Changing a minibinder against a STAS domain-containing protein

The target was a STAS domain-containing protein from Myxococcota.

Target sequence: MAVQARNAFSIEVGTHDGEDVVTIAGVIDENADLSPLATLGERPVRVHLRGVRRINSYGVRTWIDAIRQIPAGTPVRLVHCPPPVVDQCNMVAGFAGHGVLESFYAPMTCTECDEQLDQLFETEACRANGGRLPATPCPRCGRNMEVDDLEEQYLLFVREGS

Starting binder: DITREIKKLAKRVELRKKQLLAMIEDGDPSFSKDSEEGRHIYKLLKTNRAAVEARLKAGVSPEDEALLKELLAELNDAIRKAEALS

This is the structural model for those sequences.
């Protein structure tokens, strides 16, 4: 009897409000079939990535091959990108193809009370804030939270490879 | 808090070492030194080294200094290995 794993790969495609909406979750590796992404191009594409747990080197190659098949004139937005995806955007040029990383999660910690949460940020809000994360009040004590990472390095994609 | 900053730096050093080892062990062309990904890892290793050096220059506690010198040694080793991948 096969055991169902939290890391099981899934990809779903739908059309909502004139966009193709792709939802990907689990582990992107040699067993992940990304062909549903590769065939898109008729409409703008929004790719929801919150559920992605890991991407290995095989998965990166397969992802890049798939995303690059989307025509250059088709808008592509990556949304709700978790840390594994953010790290790939920082490490691999062209990870988003011709598209953009529009929104992402960052792990936040309050230095006063040690409260922790994953905060969603919009990339353009960071750009409007001098390339830094906007202030994030701690829900427990109201003090500003810090990213649990080196902020400058986590946000390299915001500065476009600086 | 300086100690918290040093822990974040150590986390990044470990990530970059893991990425470099993956380039070496996988033999995957997308992670070779001659690839865009390899050049990027090399740049990030040097950025982390500069951050460690800056923190040491600014002055820290003896315990933090020992930890930063250990990280610097690890970074120098990783950079040497990355340079050998030509």
């Amino acid at each position: 009897m096969a055991v169902q794993a939290r890391n099981a790969f899934s990809i779903e495609v739908g059309t909502h409000d004139g966009e193709d909406v792709v939802t990907i979750a689990g582990v992107i590796d040699e067993n992940a079939d990304l062909s549903p992404l590769a065939t898109l191009g008729e409409r703008p594409v929004r790719v929801h990535l919150r559920g992605v747990r890991r991407i290995n080197s095989y998965g990166v190659r397969t992802w890049i091959d798939a995303i690059r098949q989307i025509p250059a004139g088709t808008p592509v937005r990556l949304v709700h990108c978790p840390p594994p995806v953010v790290d790939q955007c920082n490490m691999v040029a062209g990870f988003a193809g011709h598209g953009v990383l529009e929104s992402f999660y960052a792990p936040m910690t309050c230095t006063e009370c040690d409260e922790q949460l994953d905060q969603l940020f919009e990339t353009e809000a960071c750009r409007a804030n001098g390339g830094r994360l906007p202030a994030t009040p701690c829900p427990r004590c109201g003090r500003n939270m810090e990213v649990d990472d080196l902020e400058e390095q986590y946000l390299l994609f915001v500065r476009e490879g600086s | 808090d300086i100690t918290r900053e040093i822990k974040k730096l150590a986390k990044r050093v470990e990530l970059r070492k893991k990425q470099l080892l993956a380039m070496i062990e996988d033999g995957d062309p997308s992670f070779s030194k001659d690839s865009e990904e390899g050049r990027h890892i090399y740049k990030l290793l040097k950025t982390n080294r500069a951050a460690v050096e800056a923190r040491l220059k600014a002055g820290v506690s003896p315990e933090d200094e020992a930890l930063l010198k250990e990280l610097l040694a690890e970074l120098n080793d990783a950079i040497r290995k990355a340079e050998a991948l030509s």

None of these binders was made or assayed, and all structures and effects on binding are computed predictions.

Trial 1. The starting binder, as the working design, received p.Asn48His in helix 2, where Asn48 hydrogen-bonded to target Gln153. The variant was a poorer predicted binder and was dropped. It could not be placed reliably on the target. Histidine can also form hydrogen bonds, but its larger ring may not have matched the geometry of the small amide.

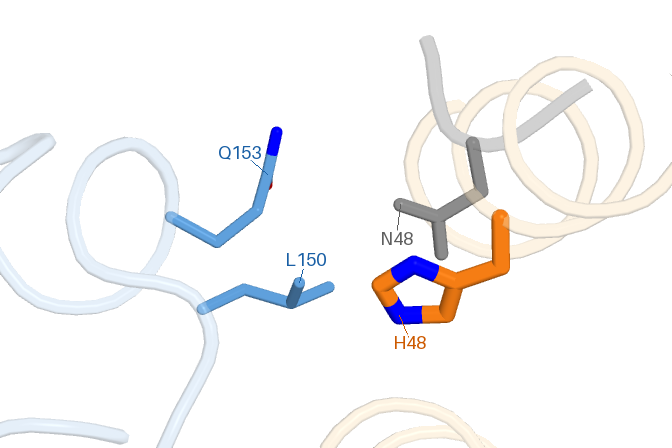
The change p.Asn48His near target Leu150 and Gln153, with the old side chain gray, the new one orange and target residues blue. These views use one predicted model apiece and draw its polar contacts as dashes; a bond that most other predictions lack is treated as absent in the text.

Trial 2. The changes were p.Arg12Tyr in helix 1 and p.Asp28Ile in the following loop. Arg12 formed salt bridges with target Asp87 and Asp149 and lay against Leu150 and Gln153, while Asp28 paired with target Arg61. The variant scored about level with the working design, which stayed. Tyr12 hydrogen-bonded to Asp149 and kept the packing, but Ile28 only grazed Arg61. New links, from binder Lys11 to Asp149 and binder Arg16 to Gln153, may have offset the lost salt bridges.

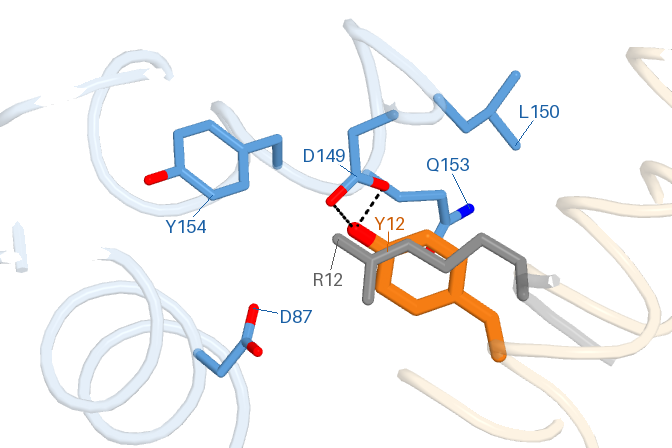
The change p.Arg12Tyr with target Asp87, Asp149, Leu150 and Gln153.

Trial 3. Here p.Asp28Glu lengthened the loop's partner for target Arg61, and p.Glu37Ile replaced a helix 2 residue resting on target Val92. The modelled interface was essentially no better or worse, and neither change was kept. Glu28 preserved the salt bridge, and Ile37 met both Val60 and Val92 of the target. Binder Phe31 and His40 lost some packing, perhaps cancelling any gain.

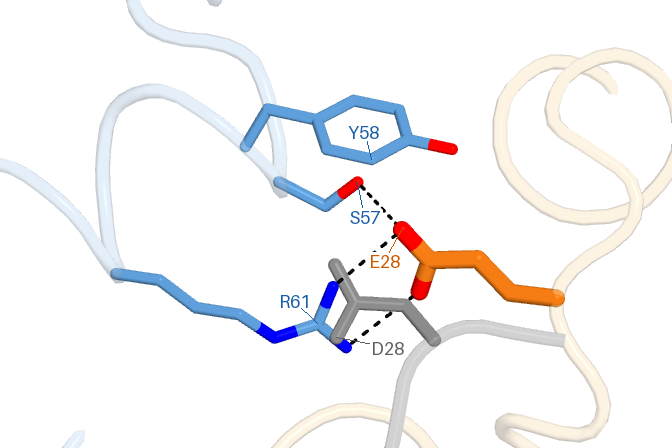
The change p.Asp28Glu beside target Ser57, Tyr58 and Arg61.

Trial 4. In helix 1, p.Asp26Trp replaced an aspartate hydrogen-bonded to target Ser57. The variant scored much like the working design and was not adopted. Its placement was too uncertain to assign contacts to the tryptophan, so no structural explanation was available.

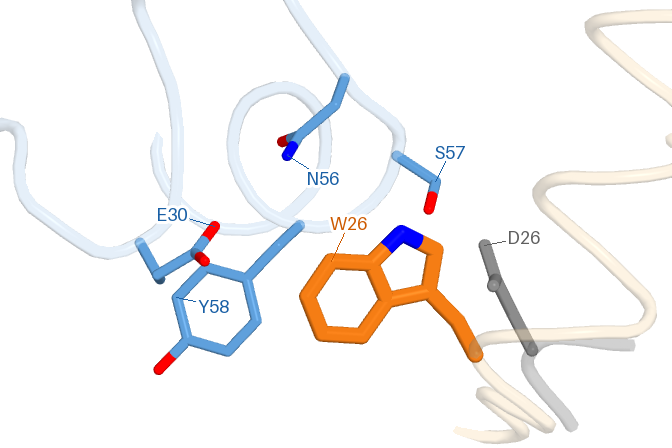
The change p.Asp26Trp near target Glu30, Asn56, Ser57 and Tyr58.

Trial 5. This trial combined p.Arg12Lys with p.Phe31Leu. Arg12 bridged target Asp87 and Asp149, and Phe31, in the loop, leaned on target Ser57. The result was a far better predicted binder and became the working design. Lys12 kept Asp149 and Leu150 but released Asp87, which now formed a salt bridge with binder Arg16 and a hydrogen bond with binder Gln19. Leu31 had no lasting contact. The smaller lysine may have made room for its neighbours at Asp87, although this trial alone could not separate the two changes.

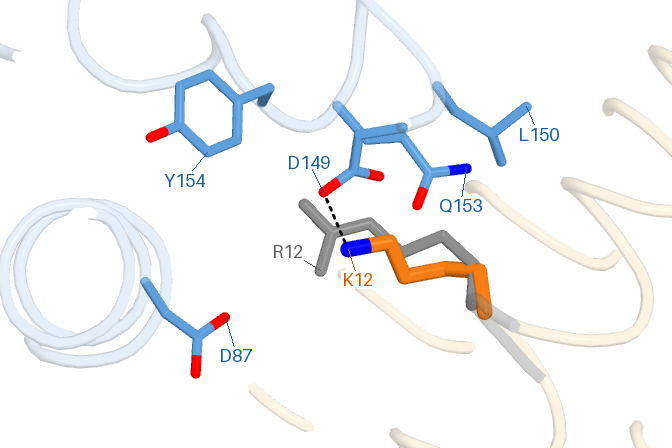
The change p.Arg12Lys with target Asp87, Asp149, Leu150 and Gln153.

Trial 6. The change p.Arg39Met fell in helix 2, where Arg39 lay against target Val60 and Met91 and hydrogen-bonded to Gln88. The modelled interface deteriorated, so the arginine stayed. Met39 made no persistent contact with the target. Methionine offers a greasy chain but no hydrogen-bond donor, and the polar tip of arginine had probably held the side chain in place.

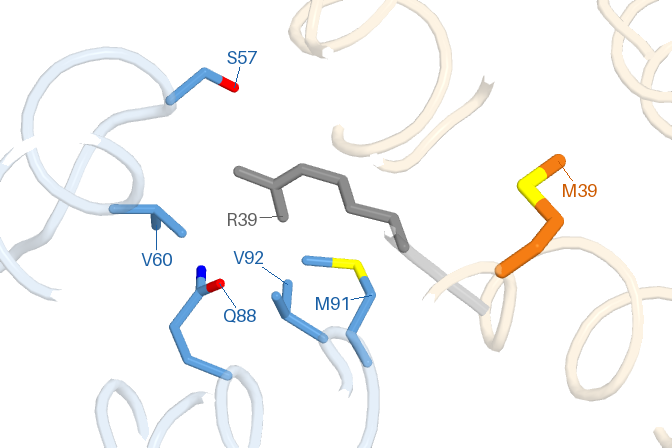
The change p.Arg39Met near target Val60, Gln88, Met91 and Val92.

Trial 7. Next, p.Lys12Arg restored the original residue while Leu31 remained. Lys12 paired with target Asp149 and rested on Leu150. The variant scored far below the working design and was discarded. Arg12 again engaged both Asp87 and Asp149, while binder Arg16 and Gln19 lost their links to Asp87, suggesting competition for that carboxylate. This single reversal showed that lysine mattered to the gain in trial 5, since Leu31 could not sustain it alone.

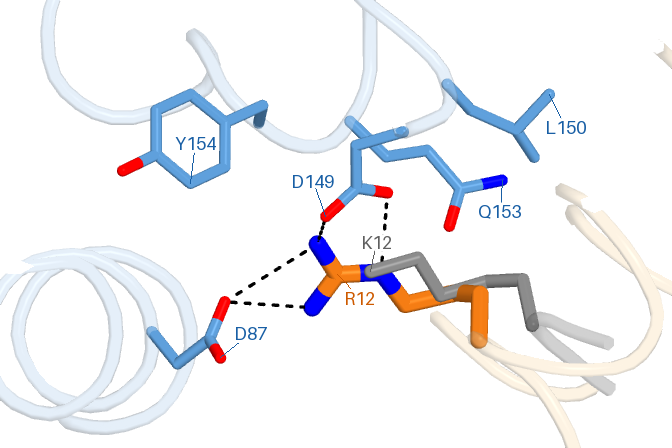
The change p.Lys12Arg with target Asp87, Asp149, Leu150 and Gln153.

Trial 8. The changes were p.Arg4Lys, early in helix 1, and p.Glu37Phe, in helix 2. Arg4 rested on target Thr111, whereas Glu37 now only brushed target Ile64, Arg68, Val92 and Ala93. The modelled interface deteriorated sharply, and both were rejected. No dependable binding arrangement emerged. Lysine might have lacked the reach of arginine, or the phenyl ring might have crowded the target, but neither effect was isolated.

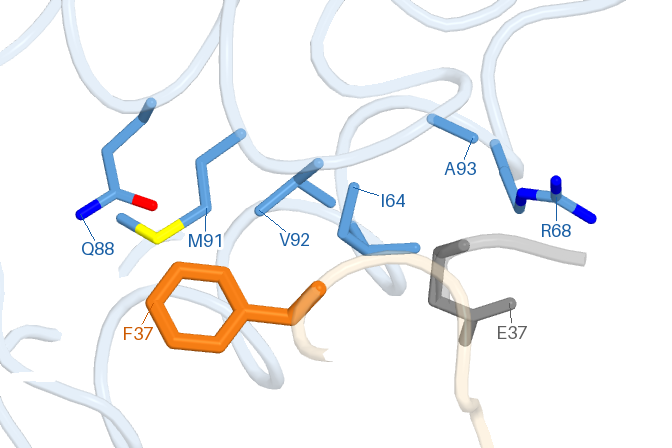
The change p.Glu37Phe, overlaid on the working design's pose, near target Ile64, Arg68, Val92 and Ala93.

Trial 9. In helix 1, p.Leu9Ala shortened a side chain packed against target Leu150. In helix 2, p.His40Lys replaced a residue whose backbone hydrogen-bonded to that of target Met91. Together they gave a much poorer predicted binder, which was set aside. Its position on the target was unresolved. Lost hydrophobic contact with Leu150 was one plausible cause. Lysine could in principle keep the backbone bond, but its charge may have suited the surroundings of Met91 poorly.

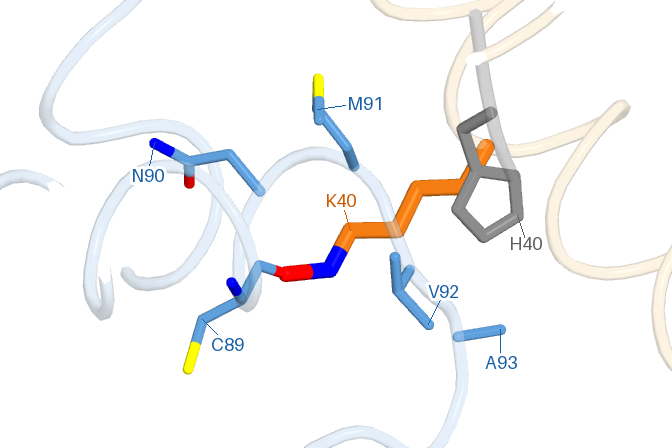
The change p.His40Lys beside target Asn90, Met91 and Val92.

Trial 10. Both p.Lys12Val and p.Gln19Asn lay in helix 1. Lys12 contacted target Asp149 and Leu150, and Gln19 hydrogen-bonded to target Asp87 while touching Met91. The variant fell far below the working design in score and was dropped. The model yielded no trustworthy complex. Valine cannot form a salt bridge, asparagine has less reach than glutamine, and both favor helices less than the residues they replaced. Any of these could have contributed.

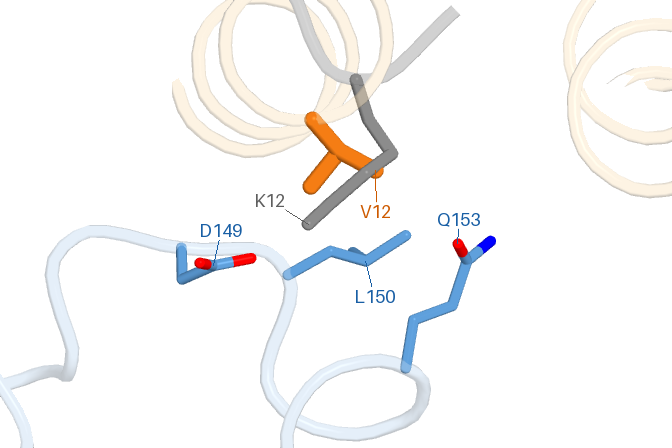
The change p.Lys12Val near target Asp149, Leu150 and Gln153.

Trial 11. The loop change p.Asp28Asn came with p.Ile41Val in helix 2. Asp28 now hydrogen-bonded to target Ser57, and Ile41 made only glancing contact with target Met91. Predicted binding was much poorer, so the working design stood. Asn28 kept the hydrogen bond and Val41 packed against Met91, but binder Arg39 and Leu44 lost contact with that methionine. Packing around Met91 may have been disturbed, though these modest shifts did not fully explain so large a drop.

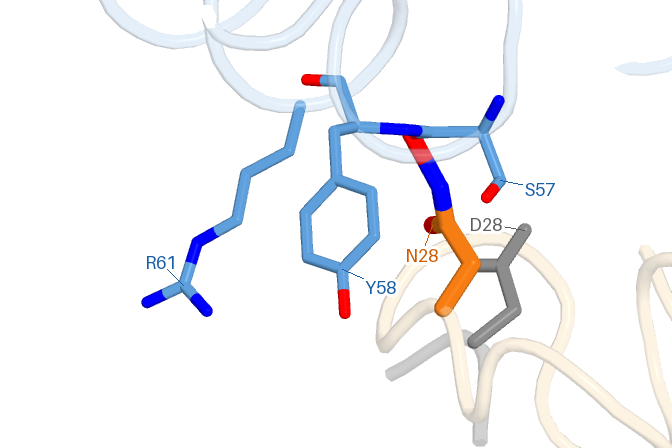
The change p.Asp28Asn beside target Ser57, Tyr58 and Arg61.

Trial 12. This trial paired p.Arg4Lys with p.Lys12Pro in helix 1. Arg4 touched target Thr111, and Lys12 held target Asp149 and Leu150. The variant scored far below the working design and was not retained. It had no well-defined placement. Proline removes the charge and, lacking a backbone NH, tends to break a helix, making it a likely culprit. However, p.Arg4Lys had also been present in trial 8 and could not be cleared.

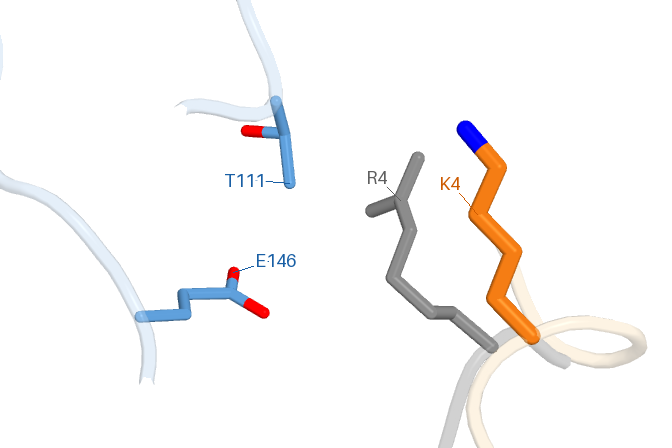
The change p.Arg4Lys, overlaid on the working design's pose, near target Thr111 and Glu146.

Trial 13. The change p.Arg16Tyr replaced the helix 1 residue that formed a salt bridge with target Asp87. The modelled interface improved, and the variant became the working design. Tyr16 lay against target Met91 and hydrogen-bonded to Gln153. Binder Gln19 lost its bond to Asp87, but binder Lys12 and Leu15 took up contact with that aspartate. Tyrosine probably suited this mixed surface by offering a ring to the methionine and a hydroxyl to the glutamine.

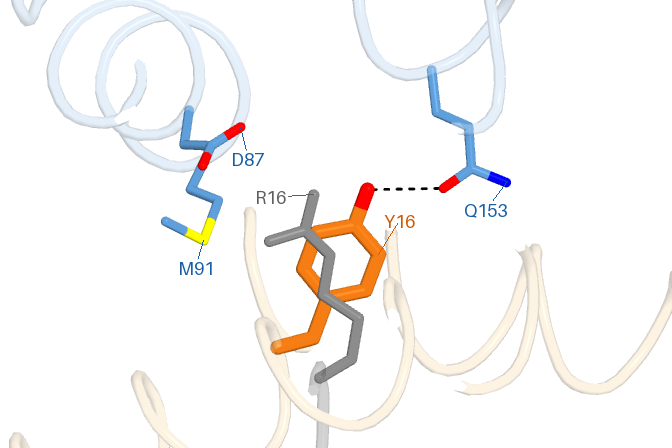
The change p.Arg16Tyr with target Asp87, Met91 and Gln153.

Trial 14. In helix 2, p.Ala51Ile enlarged a residue with no regular target contact. This was a better predicted binder and was carried forward. Ile51 only skimmed target Gln153, so direct contacts did little to explain the gain. Firmer packing within the binder was one possibility.

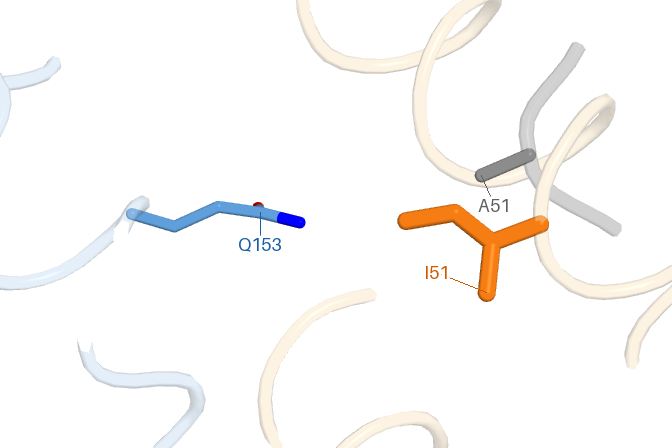
The change p.Ala51Ile near target Gln153.

Trial 15. The changes were p.Gln19Ile, at a helix 1 position against target Met91, and p.Ile51Leu, at the helix 2 position just reaching target Gln153. The modelled interface deteriorated greatly, and neither was kept. Ile19 still met Met91 and Leu51 still grazed Gln153, so the contacts left the loss unexplained. Side-chain shape may have mattered at either position.

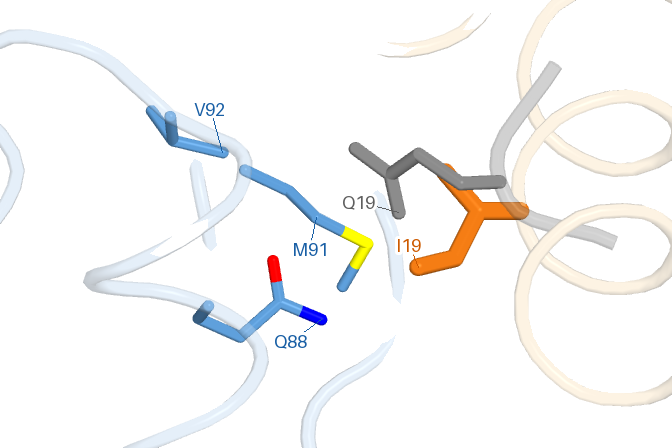
The change p.Gln19Ile near target Gln88, Met91 and Val92.

The best design overall came from trial 14 and carried p.Arg12Lys, p.Arg16Tyr, p.Phe31Leu and p.Ala51Ile. It was a far better predicted binder than the starting design, with a confidently modelled interface.

Final binder: DITREIKKLAKKVELYKKQLLAMIEDGDPSLSKDSEEGRHIYKLLKTNRAIVEARLKAGVSPEDEALLKELLAELNDAIRKAEALS

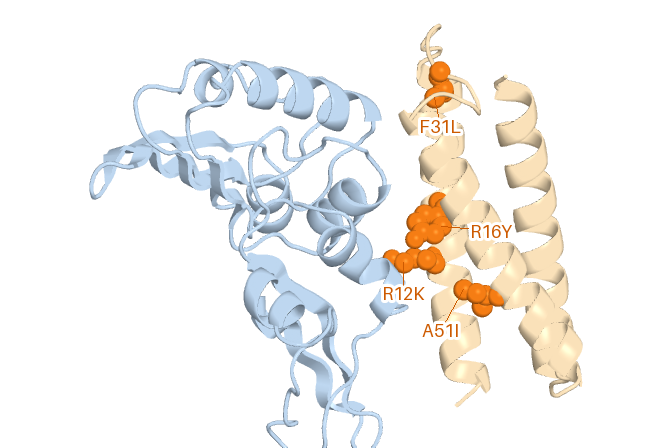
The final complex, with the target pale blue, the binder pale orange and side chains that differ from the start as orange spheres.

For this target, the predictions favored basic residues along helix 1 facing an acidic loop: binder Arg4 and Lys8 at target Glu146, Lys11 at Asp148 and Lys12 at Asp149, with Leu9 against Leu150. At position 12, lysine was clearly preferred to arginine. Target Met91 was a packing centre for binder Leu15, Tyr16, Gln19, His40 and Leu44, while target Gln153 took hydrogen bonds from binder Tyr16 and Asn48. Binder Asp26 and Asp28 complemented target Arg61, although replacements there made little difference in the starting background. Binder Arg39 was preferred to methionine, and Ile51 to alanine.

The predictions argued against restoring Arg12 or placing histidine at position 48. Valine or proline at 12, lysine at 4, and replacements of Leu9, Gln19, His40 or Ile41 also called for caution, as did Asn28, Phe37 and Leu51, but these were tried only in pairs and their individual effects remained unknown.